Mutating a nanobody against an archaeal DUF3303 protein

The target is a DUF3303 domain-containing protein from a Thermoprotei archaeon.

Target sequence: MLFVSIFRYPPENRDKLVERFRSYRRPEGVKVLGRYTLLGRHTIITIFDVEDVNALKKIVHHFSDLGTYEIYPAVPTEEAYEKIW

Starting nanobody, numbered sequentially along the chain: QVQLVESGGGLVQAGGSLRLSCAASERIVSDYAMGWFRQAPGKEREFVAAIRPFTGSTDYADSVKGRFTISRDNNKNTISLQMNSLKPEDTAVYYCAASDFVPDLRKEEYWAHWGQGTQVTVSS

Nothing was tested in the lab, so all structures and effects on binding here are a model's predictions.

The first variant, E26R+F101K+Y110S, was far inferior to the starting design by the score. The nanobody's E26 had sat near a like charge, the target's E28, so arginine looked reasonable there. However, F101 and Y110 in the CDR3 loop had rested against the target's helical residues F21 and R22. Losing both aromatic rings may have outweighed any benefit, and the model could no longer place the nanobody reliably.

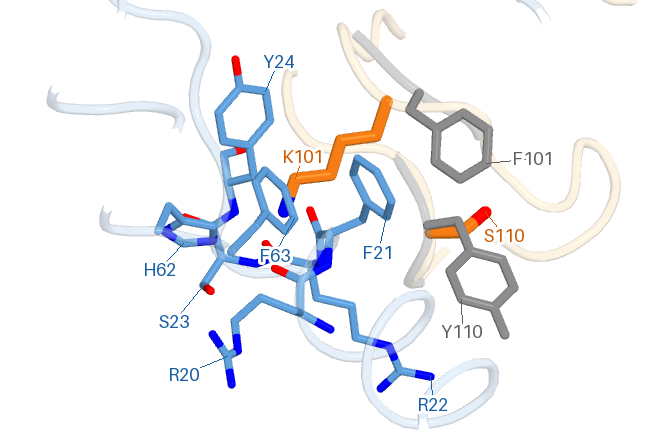
F101K and Y110S near target F21 and R22, laid onto the earlier pose, with old side chains gray, new ones orange and target residues blue. These views use one predicted model apiece and draw its polar contacts as dashes; the text follows the consensus of the predictions, so the two can differ.

D100M+F101W was also far inferior by the score, and gave no dependable complex. D100 in CDR3 had formed salt bridges with the target's R26 and R35. Methionine cannot pair with those positive charges, and tryptophan needs more room than phenylalanine beside target F21. Either mutation could have been responsible.

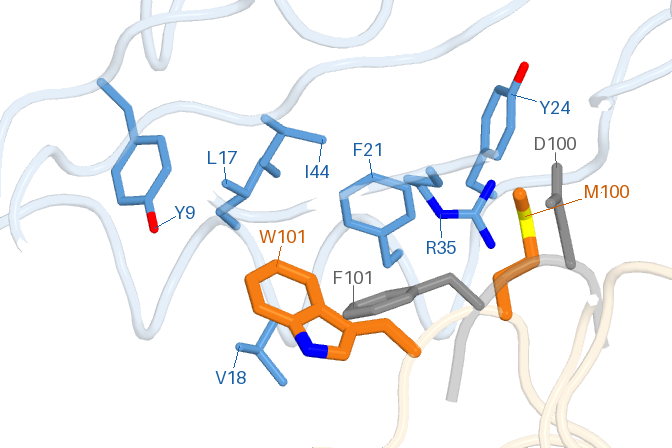
D100M and F101W with target V18, F21, Y24 and R35.

A33S, in CDR1, came out about level by the score. Neither alanine nor serine made lasting contact with the target, so the added hydroxyl apparently had little to offer. The starting design stayed in place.

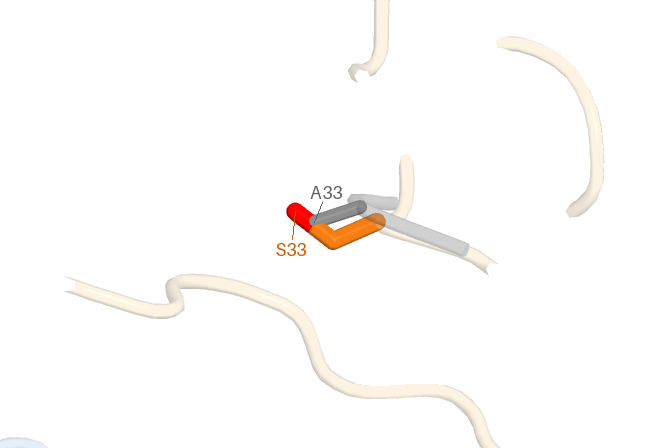
A33S, with no target residue close enough to be drawn.

Y32M+F101L+A112N was superior by the score and became the best design so far. Methionine took over tyrosine's packing against target R26, and leucine kept a greasy contact with target F21. The clearest change was in CDR3, where A112 had simply leaned on target R25. Asparagine did that too, while hydrogen bonding to the target's backbone at F21 and Y24. A small amide suits exposed backbone where a helix gives way to a loop, though this variant could not apportion the gain among its mutations.

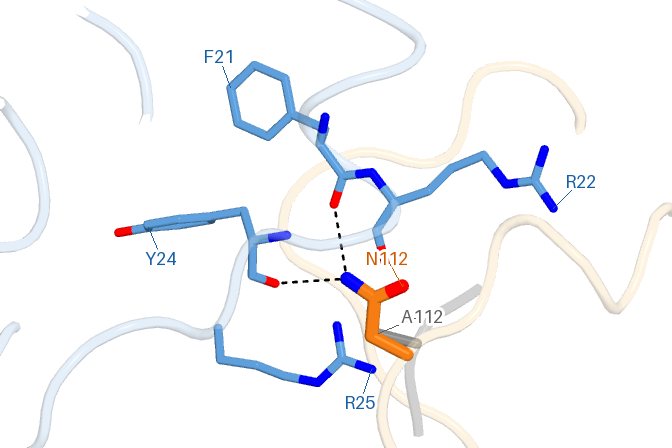
A112N with target F21, R22, Y24 and R25.

Next came S30D, which was superior by the score and was carried forward. The CDR1 serine had only grazed K31, on a target strand, whereas aspartate formed a salt bridge with it. That lysine already paired with the nanobody's D31, and a second negative charge beside it probably explained the gain.

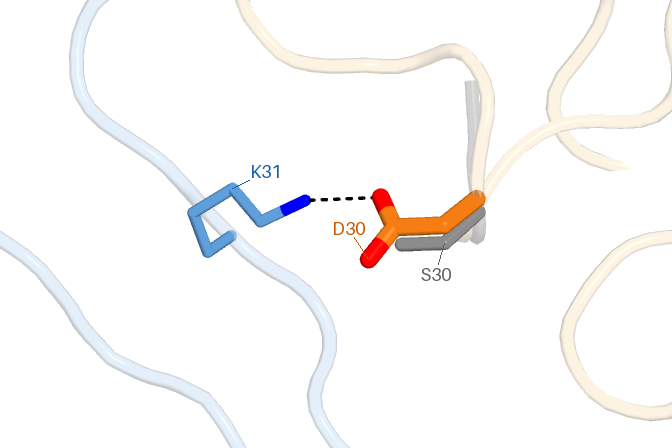
S30D with target K31.

By the score, D31A+M32I was far inferior to the best design so far. The nanobody's D31 had bridged to the target's R26 and K31 and hydrogen bonded to the backbone of target V32. Alanine can do none of that with its side chain, a likely reason the docking became uncertain. The branched isoleucine may also have fitted against target R26 less well than flexible methionine.

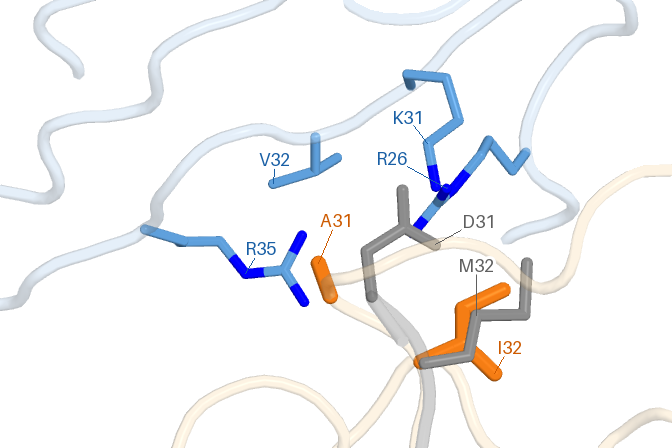
D31A and M32I laid onto the earlier pose, with target R26, K31 and V32.

R106Y+H113Q, both in CDR3, proved superior by the score, and both mutations were kept. Position 106 had no consistent target contact before or after. Glutamine at 113 settled against target R25, which histidine had hardly reached, and the neighboring N112 gained a hydrogen bond to the backbone of target R22. A snugger fit here may have helped, but an indirect contribution from Y106 could not be excluded.

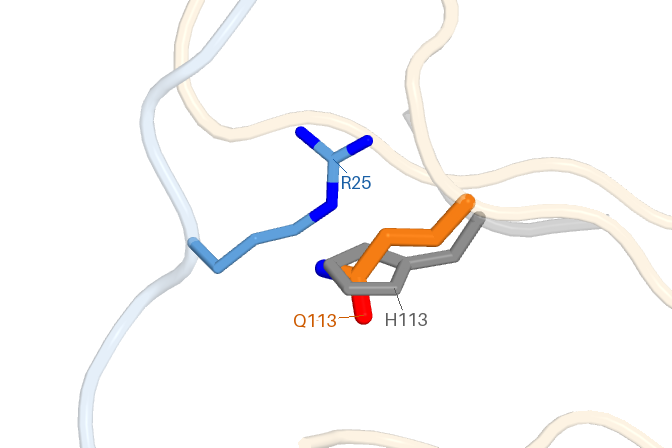
H113Q with target R25.

R27Q+D100S+Y110R was far inferior by the score, with no trustworthy binding pose. The nanobody's R27 had bonded to target K31 through its own backbone, which glutamine could in principle still do. The other mutations looked more disruptive. Serine removed the charge that engaged target R26 and R35, and arginine put a positive charge where tyrosine had lain against target R22.

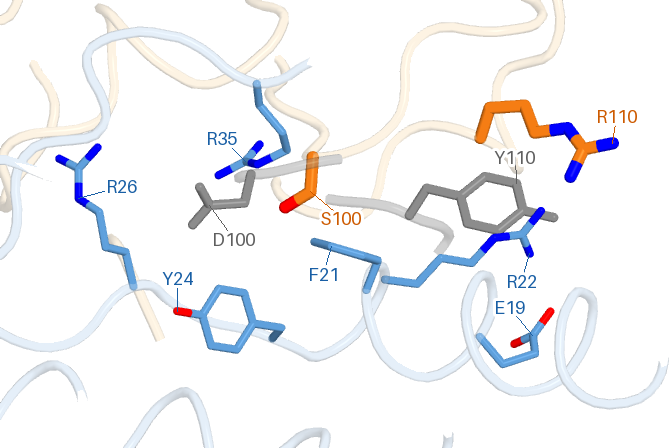
D100S and Y110R with target R22, R26 and R35.

D100S+L101I+N112Q likewise ended up far inferior by the score, and the nanobody's position was again unresolved. Besides giving up the aspartate, it changed the shape of the residue touching target V18 and F21, and lengthened the amide side chain that bonded to the target's backbone. Those swaps look conservative, but packing and hydrogen bonds depend on precise geometry. Their individual costs remained unknown.

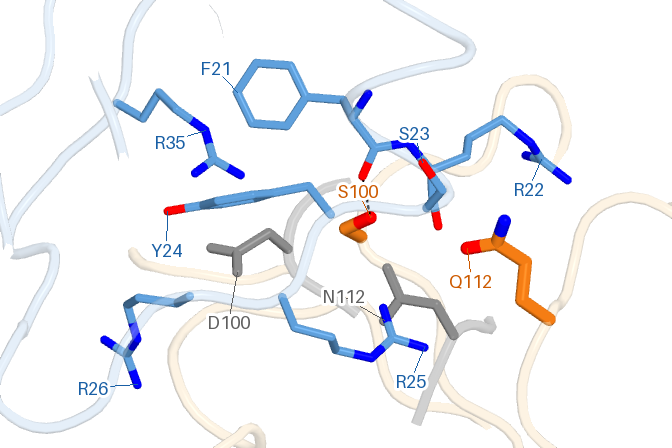
D100S and N112Q with target F21, R22, Y24, R26 and R35.

M32Y+N112T was far inferior by the score. The restored tyrosine lay against target R26, as methionine had. Threonine still touched target R25 but lost the hydrogen bonds to the backbone of target F21, R22 and Y24. Other contacts shifted, with the nanobody's L101 picking up target Y24 and R35 while D100 left target F21. The missing hydrogen bonds seemed the likelier cause, although the tyrosine could have contributed.

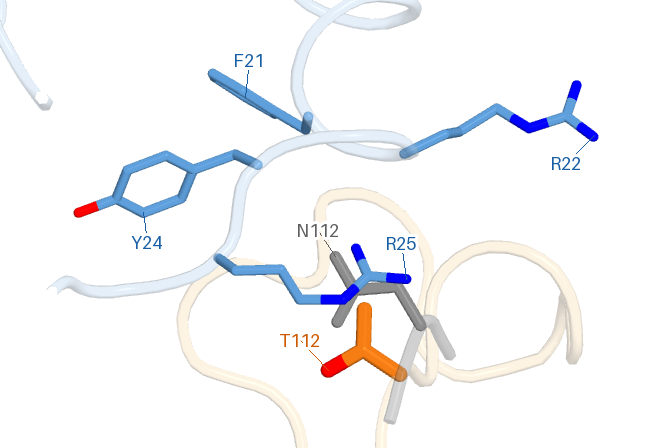
N112T with target F21, R22, Y24 and R25.

The single mutation D100G was far inferior by the score. Glycine removed the side chain that paired with target R26 and R35 and packed against target F21 and Y24, and no convincing complex emerged. Changing this position alone was therefore enough to upset the predicted binding, probably through lost charge and packing, and perhaps through a floppier loop.

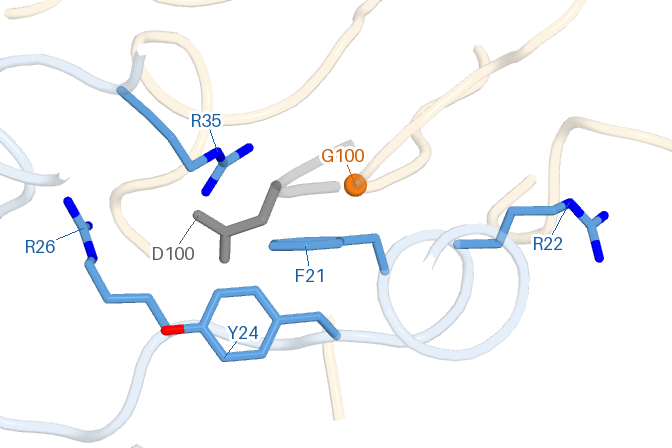
D100G with target F21, Y24, R26 and R35.

N112D was far inferior by the score as well, leaving the pose in doubt. Aspartate is nearly the same shape as asparagine, and the target's nearby R22 and R25 might seem to welcome an acid. But asparagine had been bonding to the target's backbone, presumably donating hydrogens to carbonyl oxygens. Aspartate cannot donate in that way and would face those oxygens with a negative charge.

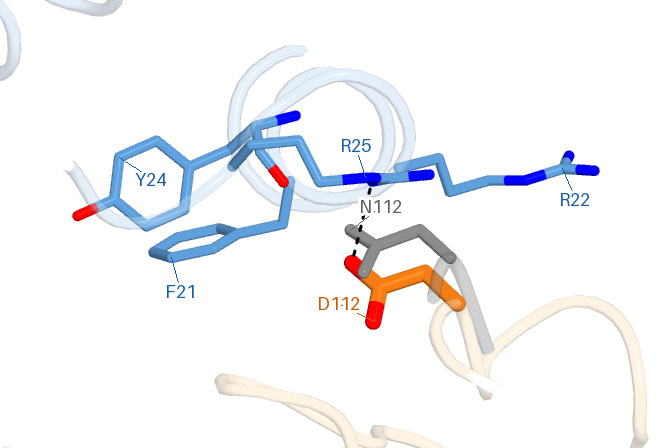
N112D with target F21, R22, Y24 and R25.

M32R+F54L was inferior by the score. The new arginine still packed against target R26, but brought two positive charges together. In CDR2, F54 had covered the target's strand residues V32, L33 and G34, and the smaller leucine only skimmed them. Repulsion and thinner packing were both plausible costs.

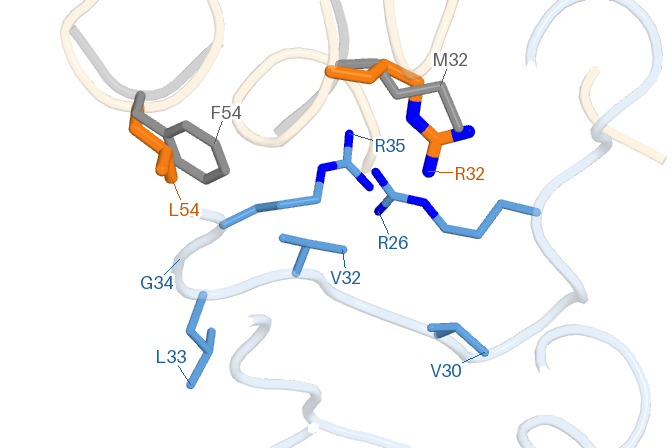
F54L and M32R with target R26, V32, L33 and G34.

I28K+D100A turned out far inferior by the score, and the model found no pose it could settle on. Alanine once more removed the acid serving target R26 and R35, which might have sufficed given the result with glycine. Lysine also added a positive charge in CDR1, where isoleucine had lightly brushed target R26.

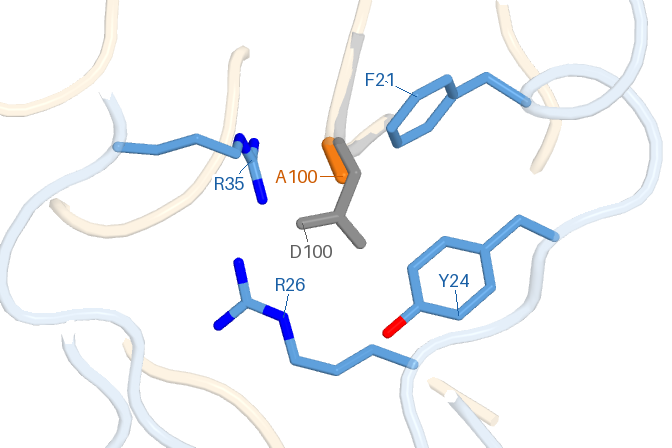
D100A laid onto the earlier pose, with target F21, Y24, R26 and R35.

L101N was far inferior by the score. Leucine had packed against both V18 and F21 on the target's helix, while asparagine kept only F21. The two side chains are similar in size, so the likely problem was putting a polar amide on a hydrophobic patch that offered it no hydrogen bond.

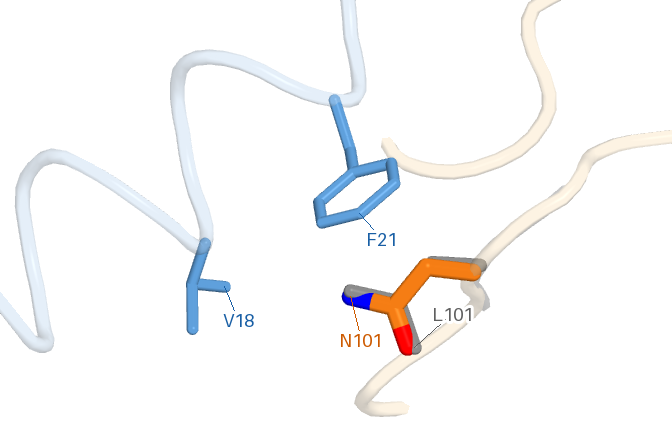
L101N with target V18 and F21.

I28Q was far inferior by the score, even though the nanobody's isoleucine had made little contact with the target. Glutamine just reached target K31, and the surrounding CDR1 contacts changed. The nanobody's R27 lost its backbone hydrogen bond to target K31 and came up against the like-charged target R26, while D30 lost its salt bridge. This suggested that isoleucine held the loop in shape for its neighbors.

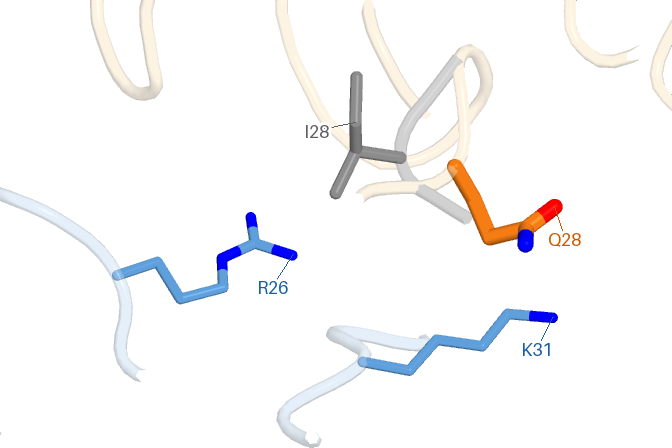
I28Q with target R26 and K31.

I28G, too, was far inferior by the score, and yielded no reliable arrangement of the two proteins. Losing a glancing contact with target R26 could hardly explain so much. A supporting role within CDR1 fitted better, since glycine removes hydrophobic bulk and frees the backbone to move.

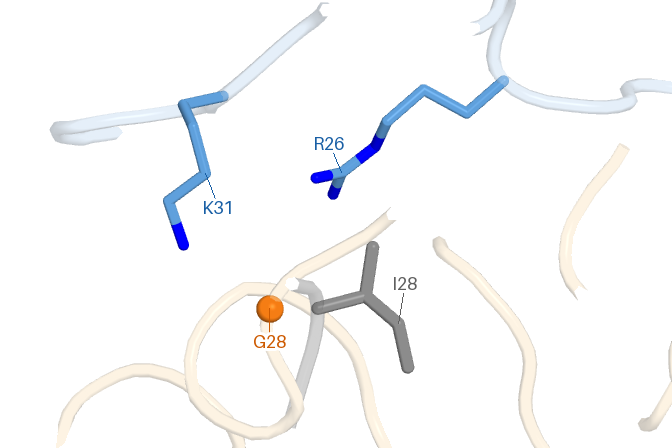
I28G laid onto the earlier pose, with target R26 and K31.

I28F+L101F was inferior by the score. Phenylalanine at 28 packed against target R26, but the nanobody's M32 lost its own contact there. Phenylalanine at 101 touched target V18 and F21 as leucine had, while D100 slipped away from F21. The larger rings may have crowded their neighbors. The drop was smaller than with glutamine or glycine at 28, consistent with a need for hydrophobic bulk there.

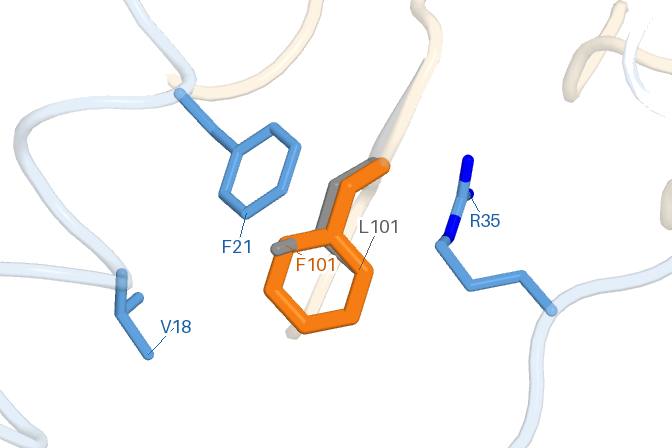
L101F with target V18, F21 and R35.

N112K was far inferior by the score. Lysine lay along target R22 and R25 but reproduced none of asparagine's hydrogen bonds to the target's backbone, and D100 lost its backbone hydrogen bond to target R35. A long, positive side chain was probably a poor fit for a compact site flanked by arginines.

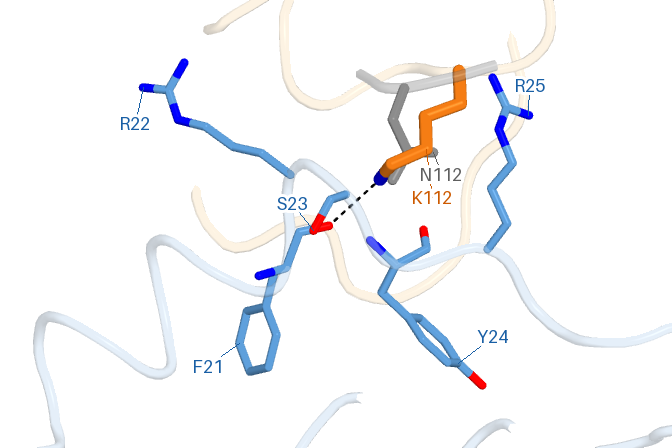
N112K with target F21, R22, Y24 and R25.

The best design overall carried S30D+Y32M+F101L+R106Y+A112N+H113Q. It was far superior to the start by the score, and its interface was predicted with confidence.

Final sequence: QVQLVESGGGLVQAGGSLRLSCAASERIVDDMAMGWFRQAPGKEREFVAAIRPFTGSTDYADSVKGRFTISRDNNKNTISLQMNSLKPEDTAVYYCAASDLVPDLYKEEYWNQWGQGTQVTVSS

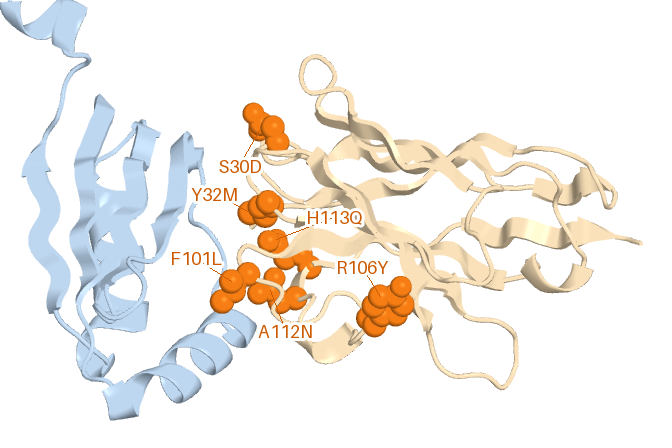
The whole final complex, with the target pale blue, the nanobody pale orange and side chains that differ from the start as orange spheres.

For this target, the predictions favor acids facing its basic residues. The nanobody's D100 pairs with target R26 and R35, D31 with target R26 and K31, and D30 with target K31. Every variant that replaced D100 or D31 lost its reliable pose, though D31 was never changed alone. At 112 the preference is for asparagine, whose short, neutral amide reaches the target's backbone at F21, R22 and Y24, with Q113 alongside on target R25.

The modelled packing favors leucine at 101 against target V18 and F21, with P103 also on V18. Isoleucine is preferred at 28, apparently to support CDR1. With less certainty, because they were only changed in combination, the predictions favor the nanobody's M32 on target R26, F54 across target V32 to G34, and Y110 on target R22.

They argue against removing the acids, making position 101 polar, putting a polar residue or glycine at 28, and placing either charge at 112. New positive charges beside the target's arginines also look best avoided.